Antibody substitutions against a Microbacterium DUF2188 protein

The target is a DUF2188 domain-containing protein from Microbacterium, possibly just one domain of it.

Target sequence: MNITWKQADHDVYVATRDGEYAGFVAVDGASHVLHDRHSRRLGSYPSLSAARSALESFGAPASASAHRPRRSARSRRRPSTARSR

The binder is an antibody Fv, numbered sequentially along each chain rather than by an antibody convention.

Starting heavy and light chains: VH: DVQLQESGPSLVKPSQTLSLTCSVTGDSVTKGIWSWIRKFPGNRLEYMGYVNYVGIPEYNPSLKSRISITRDTSKNQYYLDLNSVTTEDTATYYCANTLRGYWGQGTLVTVSA VL: DIVLTQSPATLSVTPGNSVSLSCRASQSVEDQLHWYQQKSHESPRLLIKYASESVSGIPSRFRGRGRGTRFRLSINSVETEDFGMYFCQQSYGPAYTFGGGTKLEIK

Here is the predicted structure of the unmutated complex.
Amino acid sequence: MNITWKQADHDVYVATRDGEYAGFVAVDGASHVLHDRHSRRLGSYPSLSAARSALESFGAPASASAHRPRRSARSRRRPSTARSR
Amino acid sequence: DVQLQESGPSLVKPSQTLSLTCSVTGDSVTKGIWSWIRKFPGNRLEYMGYVNYVGIPEYNPSLKSRISITRDTSKNQYYLDLNSVTTEDTATYYCANTLRGYWGQGTLVTVSA
Amino acid sequence: DIVLTQSPATLSVTPGNSVSLSCRASQSVEDQLHWYQQKSHESPRLLIKYASESVSGIPSRFRGRGRGTRFRLSINSVETEDFGMYFCQQSYGPAYTFGGGTKLEIK
């Protein structure tokens, strides 16, 4: 993973992956909110280091680095239903 | 308090370029997603596109050949240019940071001969 | 493009009753679905973000739920100020889209 980070403001950190814009982290109180290059919110994390590690995981193909569990992983593994609760 | 204000012409002729400015006070255009949205007659909304944290735009594919969204961080403004307009582009145009709940008041732009 | 289909197109309700508005996405948008209200001659107002998250200054009678392709906005005990248009919008992208809207009107 070739991600570099730049602090763009006291509460904003911007990521570049291999020279291309990859997303950002916005700090909101204790929450560190990670966004990808399409401005999807990927998750909210308790620290900047957790948010940075998560972005590195989202770029990995077939990775064991699972998505941050905002939702039950079991519901994502139910092939017969499309329920998201 | 954050305020957004659209400015530009209210009447544009077909085939011309529609140019609008959004002036932002109380927050920086370098923070977050700054969008252009239009409302057609009949209450249909269209998300036209946005400019992101680093000034890279994302556009609605139906507009991609004729839309440009840019910003000027020194003036704390961002802009819409829509080329080759037709009467189908008559709408109320909003600038917005939708996920922070900030909207301009909207400006009606009429495209007619 | 991700198409958002809102139903019903029009919903008539007596103030004090509760309603539920539907938004269906043509493909999964995860939780990247937001709800807006727009009254005549006003700008849209953000009601719910990320399917179910509250927004400061929005009455608690507005509640959202859903994930993936199916989402609902509930309004408990509709008040006269609630009449107007309601739109869902997805930010899963890369191009963001709105639904066609539901008009909430007095019965």

The site includes a strand surface bearing Val12, Val14, Tyr21 and Phe24, an acidic turn around Asp9 and Asp11, and a basic loop from Arg37 to Arg41. Below, binder residues are marked heavy or light, and all others belong to the target. Every structure and outcome comes from prediction and scoring, with no experiment to confirm it.

1. What happens with heavy p.Lys31Tyr/heavy p.Tyr53Asp/light p.Tyr50Trp, spread over three binding loops? The mutant comes out far behind the starting design in the prediction. Originally, heavy Lys31 forms salt bridges with Asp9 and Asp11, heavy Tyr53 rests against Val12 and Phe24, and light Tyr50 lies along Arg41. The mutant cannot be placed reliably. Removing a complementary charge and putting an acid against a hydrophobic patch both look costly, but neither is tested alone.

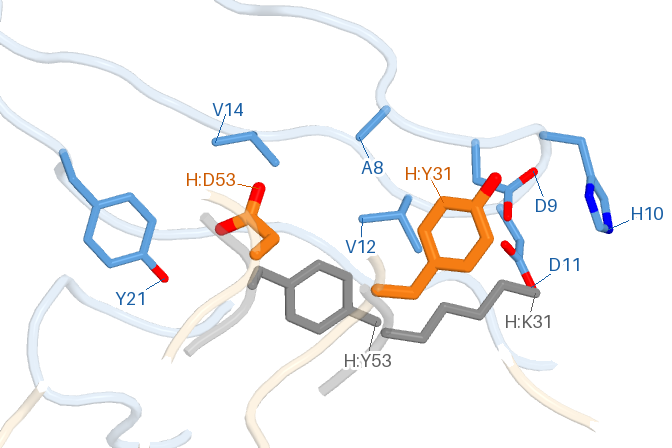
Heavy p.Tyr53Asp and p.Lys31Tyr overlaid on the earlier pose near Asp9, Asp11 and Val12, with old side chains gray, new ones orange and target residues blue. The close-ups each come from a single predicted structure, whose polar contacts are dashed; a bond that most other predictions lack is treated as absent in the text.

2. How does heavy p.Val54Tyr, in CDR-H2, fare? Predicted affinity is lower. Valine touches Val14 and Tyr21, and tyrosine reaches only those same partners. The ring may be awkward to accommodate in this pose, though the contacts show no clear cause.

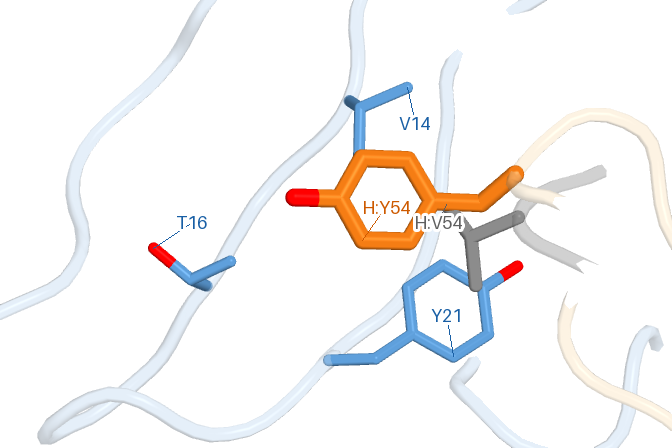
Heavy p.Val54Tyr beside Val14, Thr16 and Tyr21.

3. What does a side chain in CDR-H1 do, with heavy p.Gly32Gln? The score is essentially unchanged. Neither glycine nor glutamine holds a lasting contact with the target, and neighbouring heavy Ile33 loses touch with Ser39. A polar group with no partner apparently offers little, so the starting design remains the running best.

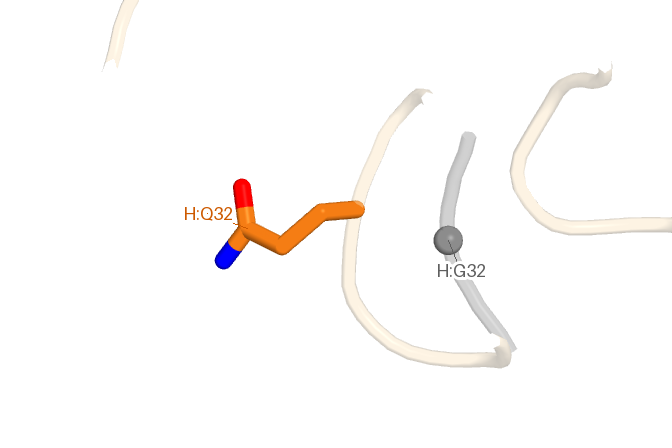
Heavy p.Gly32Gln, with no target residue near enough to draw.

4. Where does heavy p.Lys31Arg/heavy p.Asn52Phe/light p.Tyr92Arg lead? It is greatly inferior by the score, and the model finds no dependable arrangement. In the running best, heavy Lys31 pairs with the acidic turn, heavy Asn52 touches Tyr21, and light Tyr92 lies against Arg40 with a backbone hydrogen bond to it. Placing arginine beside Arg40 could cause repulsion, but the blame cannot be divided.

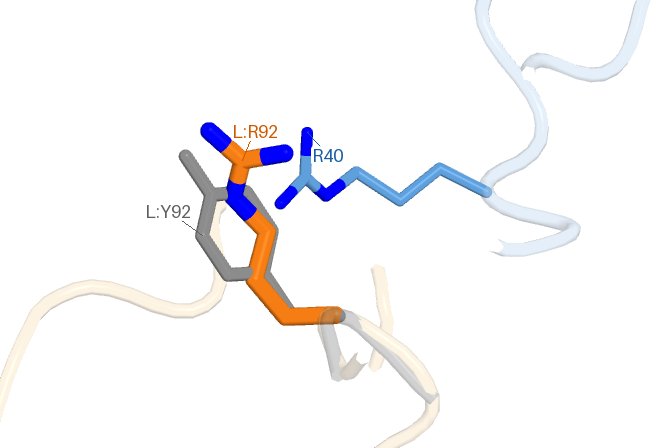
Light p.Tyr92Arg overlaid on the earlier pose beside Arg40.

5. And light p.Tyr50Gln, in CDR-L2? Predicted affinity is far lower. The tyrosine lies against Arg41, whereas with glutamine the whole complex becomes uncertain. An aromatic face suits arginine's flat, charged end, and a flexible amide probably cannot replace it.

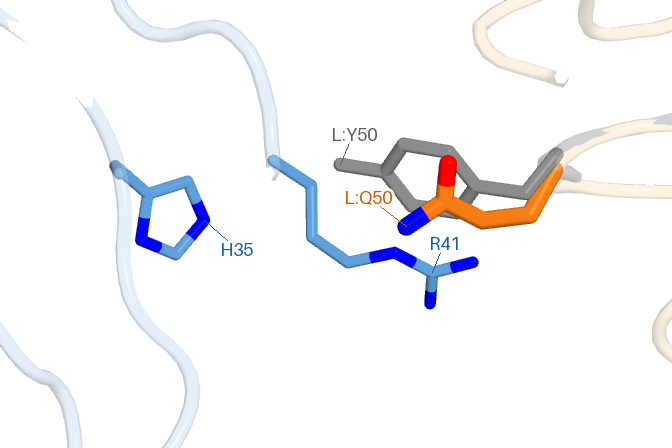
Light p.Tyr50Gln overlaid on the earlier pose near His35 and Arg41.

6. What follows from light p.Tyr96Lys, in CDR-L3? This mutant comes out ahead in the prediction and becomes the running best. Lysine, like tyrosine, hydrogen-bonds to the His38 backbone, but the binder settles differently. Heavy Tyr50 gains a hydrogen bond to Ser39, heavy Glu58 touches and bonds to His38, and heavy Ile33 leaves Ser39. The slimmer side chain may let the heavy chain engage this loop more closely.

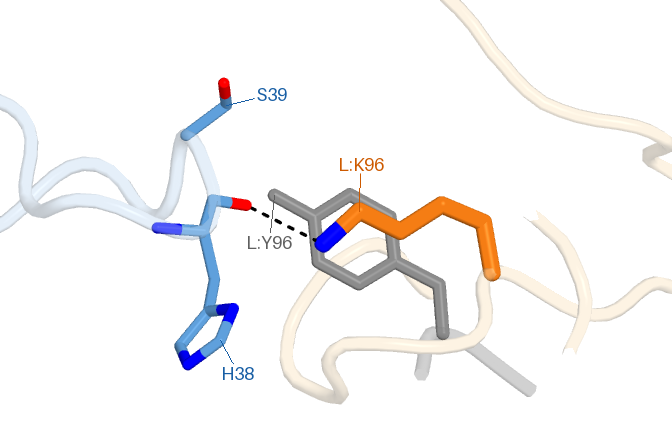
Light p.Tyr96Lys beside His38 and Ser39.

7. What about proline in CDR-H2, with heavy p.Tyr53Pro? It is superior by the score and is carried forward. Proline keeps tyrosine's contacts with Val12 and Phe24, so a compact nonpolar ring seems sufficient there. As the binder repositions, heavy Ser28 and heavy Thr30 hydrogen-bond to Asp9, while heavy Lys31 gives up its Asp9 salt bridge and touches Val12. The benefit may come from this new seating or from a stiffer loop.

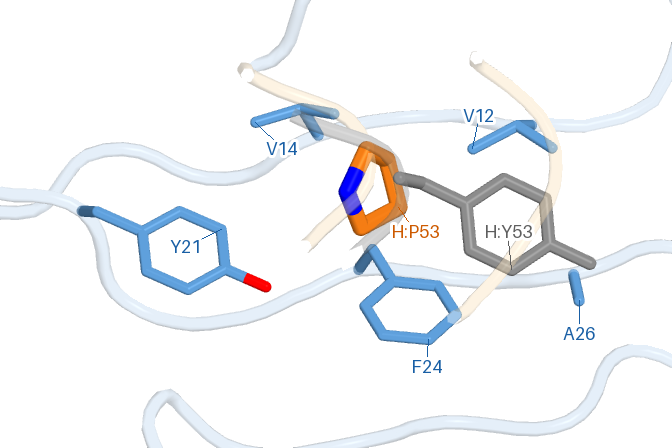
Heavy p.Tyr53Pro among Val12, Val14, Tyr21 and Phe24.

8. What do two earlier substitutions do alongside a new one, in heavy p.Gly32Gln/heavy p.Trp34Leu/heavy p.Val54Tyr? Predicted affinity is higher, and all three join the running best. Where glycine only grazed Val12 and Phe24, heavy Gln32 hydrogen-bonds to Asp9 and Asp11. Heavy Tyr54 adds Thr16 to valine's partners, Val14 and Tyr21. Heavy position 34 makes no persistent target contact as either residue. The binder moves, and Asp9 trades its earlier bonds to heavy Ser28 and heavy Thr30 for backbone bonds from heavy Thr30 and heavy Lys31. Neither repeated substitution helped alone in the starting design, so context evidently matters, though no single change can take the credit.

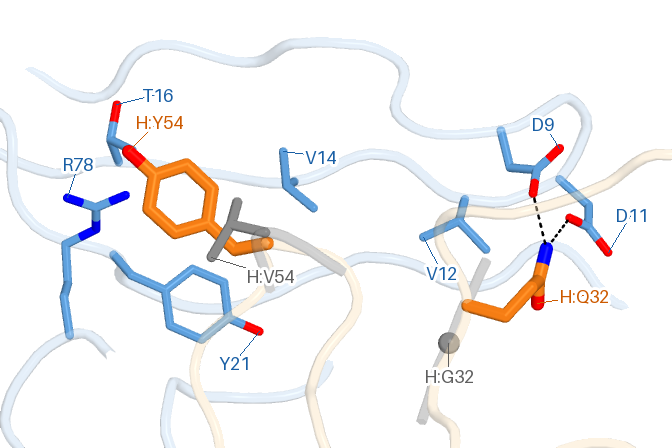
Heavy p.Val54Tyr and p.Gly32Gln near Asp9, Asp11, Val14, Thr16 and Tyr21, with the old binder overlaid on the new pose.

9. How does heavy p.Asn52Tyr, in CDR-H2, compare? It falls far behind in the prediction. Tyrosine keeps asparagine's contact with Tyr21 and adds hydrogen bonds to Arg37 and Ser39. However, the binder is displaced: heavy Gln32 loses Asp9 and Asp11, and heavy Tyr50 loses its bond to Ser39. The larger residue seems to win its contacts at the expense of more valuable ones.

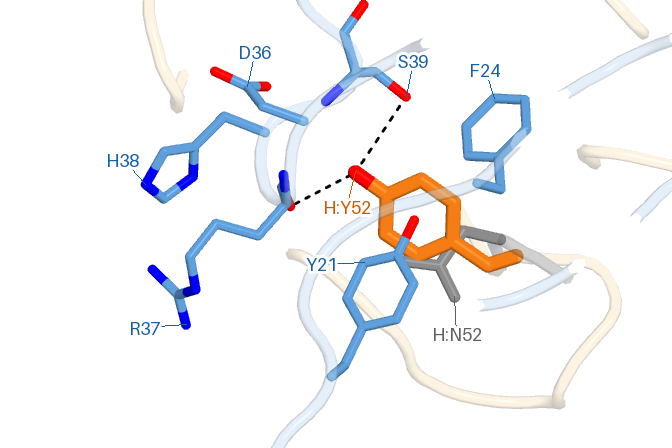
Heavy p.Asn52Tyr near Tyr21, Arg37 and Ser39.

10. What comes of heavy p.Tyr50Ser, in the same loop? By the score, it is much inferior. Tyrosine lies against Ser39 and hydrogen-bonds to both it and the His38 backbone, while serine holds none of these contacts. In the altered pose, heavy Lys31 regains its Asp9 salt bridge, but the backbone bonds to Asp9 disappear. Serine retains a hydroxyl yet probably lacks the reach to use it.

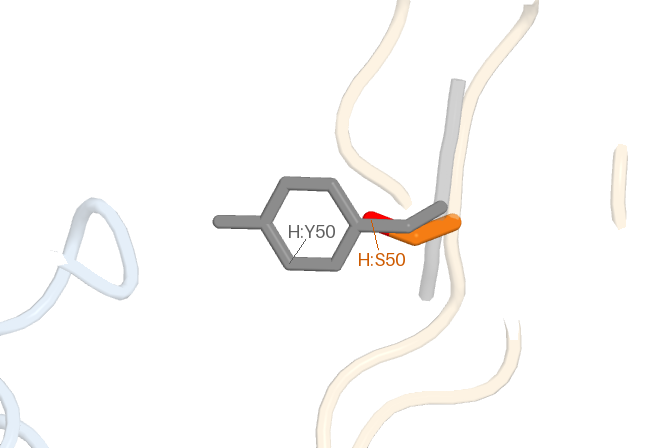
Heavy p.Tyr50Ser, with the old binder overlaid on the new pose and no target residue within drawing range.

11. What is the effect of heavy p.Gly55Trp/heavy p.Ile56Trp/heavy p.Leu99Met, across CDR-H2 and CDR-H3? Predicted affinity drops sharply. Heavy Trp55, like the glycine before it, finds no regular partner, and heavy Trp56 loses isoleucine's contact with Tyr21. Heavy Met99 touches His35, where leucine touched Phe24. The binder also slips from its backbone bonds to Asp9. The added bulk appears to loosen the hydrophobic fit, though individual effects are unresolved.

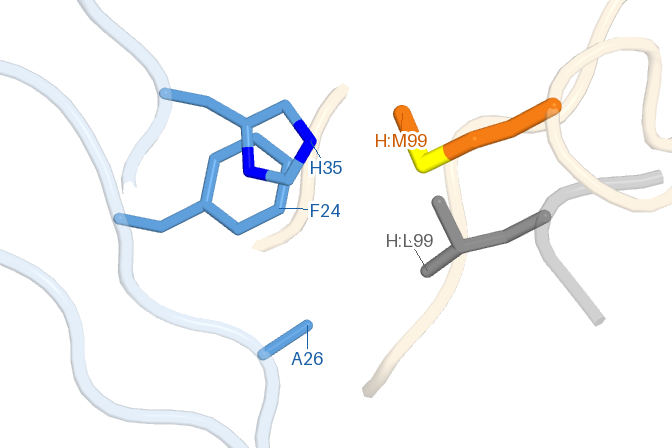
Heavy p.Leu99Met near Phe24, Ala26 and His35.

12. What does removing a CDR-L2 charge do, with light p.Glu53Val? The prediction is about level, and the running best keeps glutamate. The salt bridge to Arg41 disappears and valine has no stable partner, while heavy Leu99 gains contact with Ala26. This bridge appears dispensable, perhaps because other light-chain residues also hold Arg41.

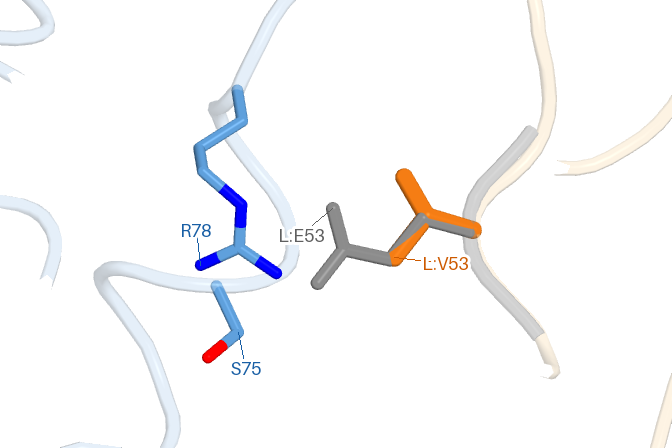
Light p.Glu53Val near Ser75 and Arg78, with the old binder overlaid on the new pose.

13. How about a more hydrophobic CDR-H2, with heavy p.Tyr50Phe/heavy p.Asn52Phe/heavy p.Ile56Leu? The mutant is far inferior by the score. Without its hydroxyl, heavy Phe50 loses the bonds to His38 and Ser39 and merely brushes Ser39. Heavy Phe52 adds Phe24 to its Tyr21 contact, but heavy Leu56 leaves Tyr21, and the repositioned heavy Gln32 loses Asp9. This agrees with the single substitutions at heavy positions 50 and 52, without showing which change costs most.

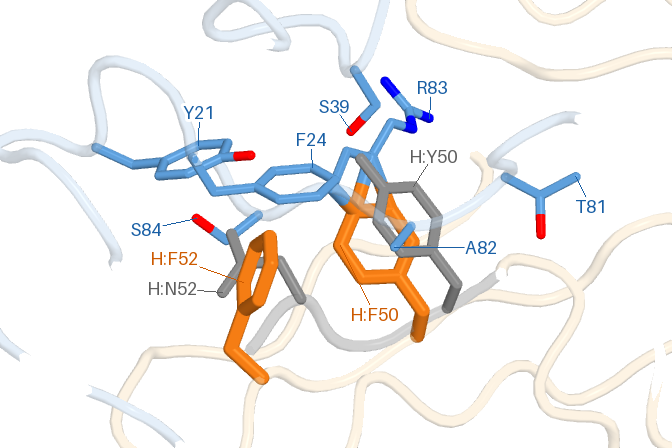
Heavy p.Asn52Phe and p.Tyr50Phe near Tyr21, Phe24 and Ser39, with the old binder overlaid on the new pose.

14. What results from rearranging charges with heavy p.Lys31Glu/light p.Tyr50Arg/light p.Lys96Tyr? It comes out well behind in the prediction, by a large margin and with no trustworthy placement. Beforehand, heavy Lys31 contacts Ala8 and Asp9, light Tyr50 meets Arg41, and light Lys96 bonds to the His38 backbone. The mutant puts an acid near the acidic turn, sets a base near Arg41, and undoes an earlier gain. Any of these could contribute.

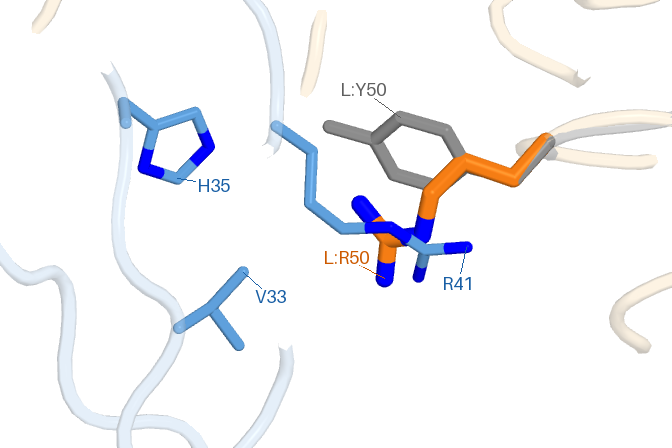
Light p.Tyr50Arg overlaid on the earlier pose near Val33, His35 and Arg41.

15. What of exchanging one base for another in CDR-H3, with heavy p.Arg100Lys? Predicted affinity hardly moves, and arginine stays. Lysine preserves the salt bridge to Asp11 but drops the hydrogen bond to the Val27 backbone. The charge therefore seems to matter more than that extra bond.

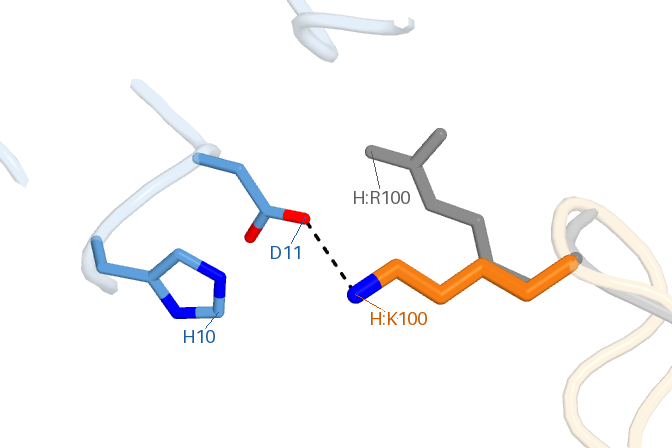
Heavy p.Arg100Lys beside His10 and Asp11, with the old binder overlaid on the new pose.

The best design overall is mutant 8, carrying heavy p.Gly32Gln/heavy p.Trp34Leu/heavy p.Tyr53Pro/heavy p.Val54Tyr/light p.Tyr96Lys. It is far superior to the start by the score, and its interface is modelled with confidence.

Final heavy and light chains: VH: DVQLQESGPSLVKPSQTLSLTCSVTGDSVTKQILSWIRKFPGNRLEYMGYVNPYGIPEYNPSLKSRISITRDTSKNQYYLDLNSVTTEDTATYYCANTLRGYWGQGTLVTVSA VL: DIVLTQSPATLSVTPGNSVSLSCRASQSVEDQLHWYQQKSHESPRLLIKYASESVSGIPSRFRGRGRGTRFRLSINSVETEDFGMYFCQQSYGPAKTFGGGTKLEIK

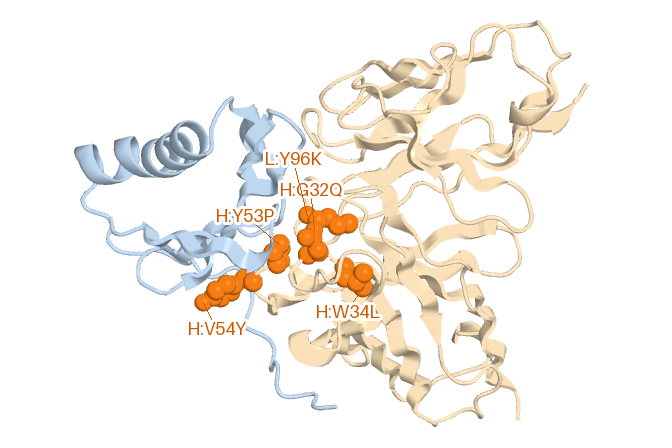
The whole final complex, with the target pale blue, the binder pale orange and side chains that differ from the start as orange spheres.

So what does this target want from a binder? At Asp9 and Asp11, the predictions favor hydrogen-bond donors and positive charge: heavy Gln32, the backbone of heavy positions 30 and 31, and arginine or lysine at heavy 100. Over Val12, Val14, Tyr21 and Phe24, they favor fitted hydrophobic contact from heavy Pro53, Ile56 and Leu99, with heavy Tyr54 suiting the later setting only. At His38 and Ser39, they favor the long, hydroxyl-bearing heavy Tyr50, supported by heavy Glu58 and light Lys96. Along Arg40 and Arg41, the favored design keeps light Tyr92 and Tyr50, while light Glu53 appears optional.

The predictions argue against an aromatic ring at heavy 52 and against giving up tyrosine at position 50 of either chain. Less certainly, since the evidence comes from combined substitutions, they discourage bulk at heavy 55 and 56 and like charges facing either charged patch.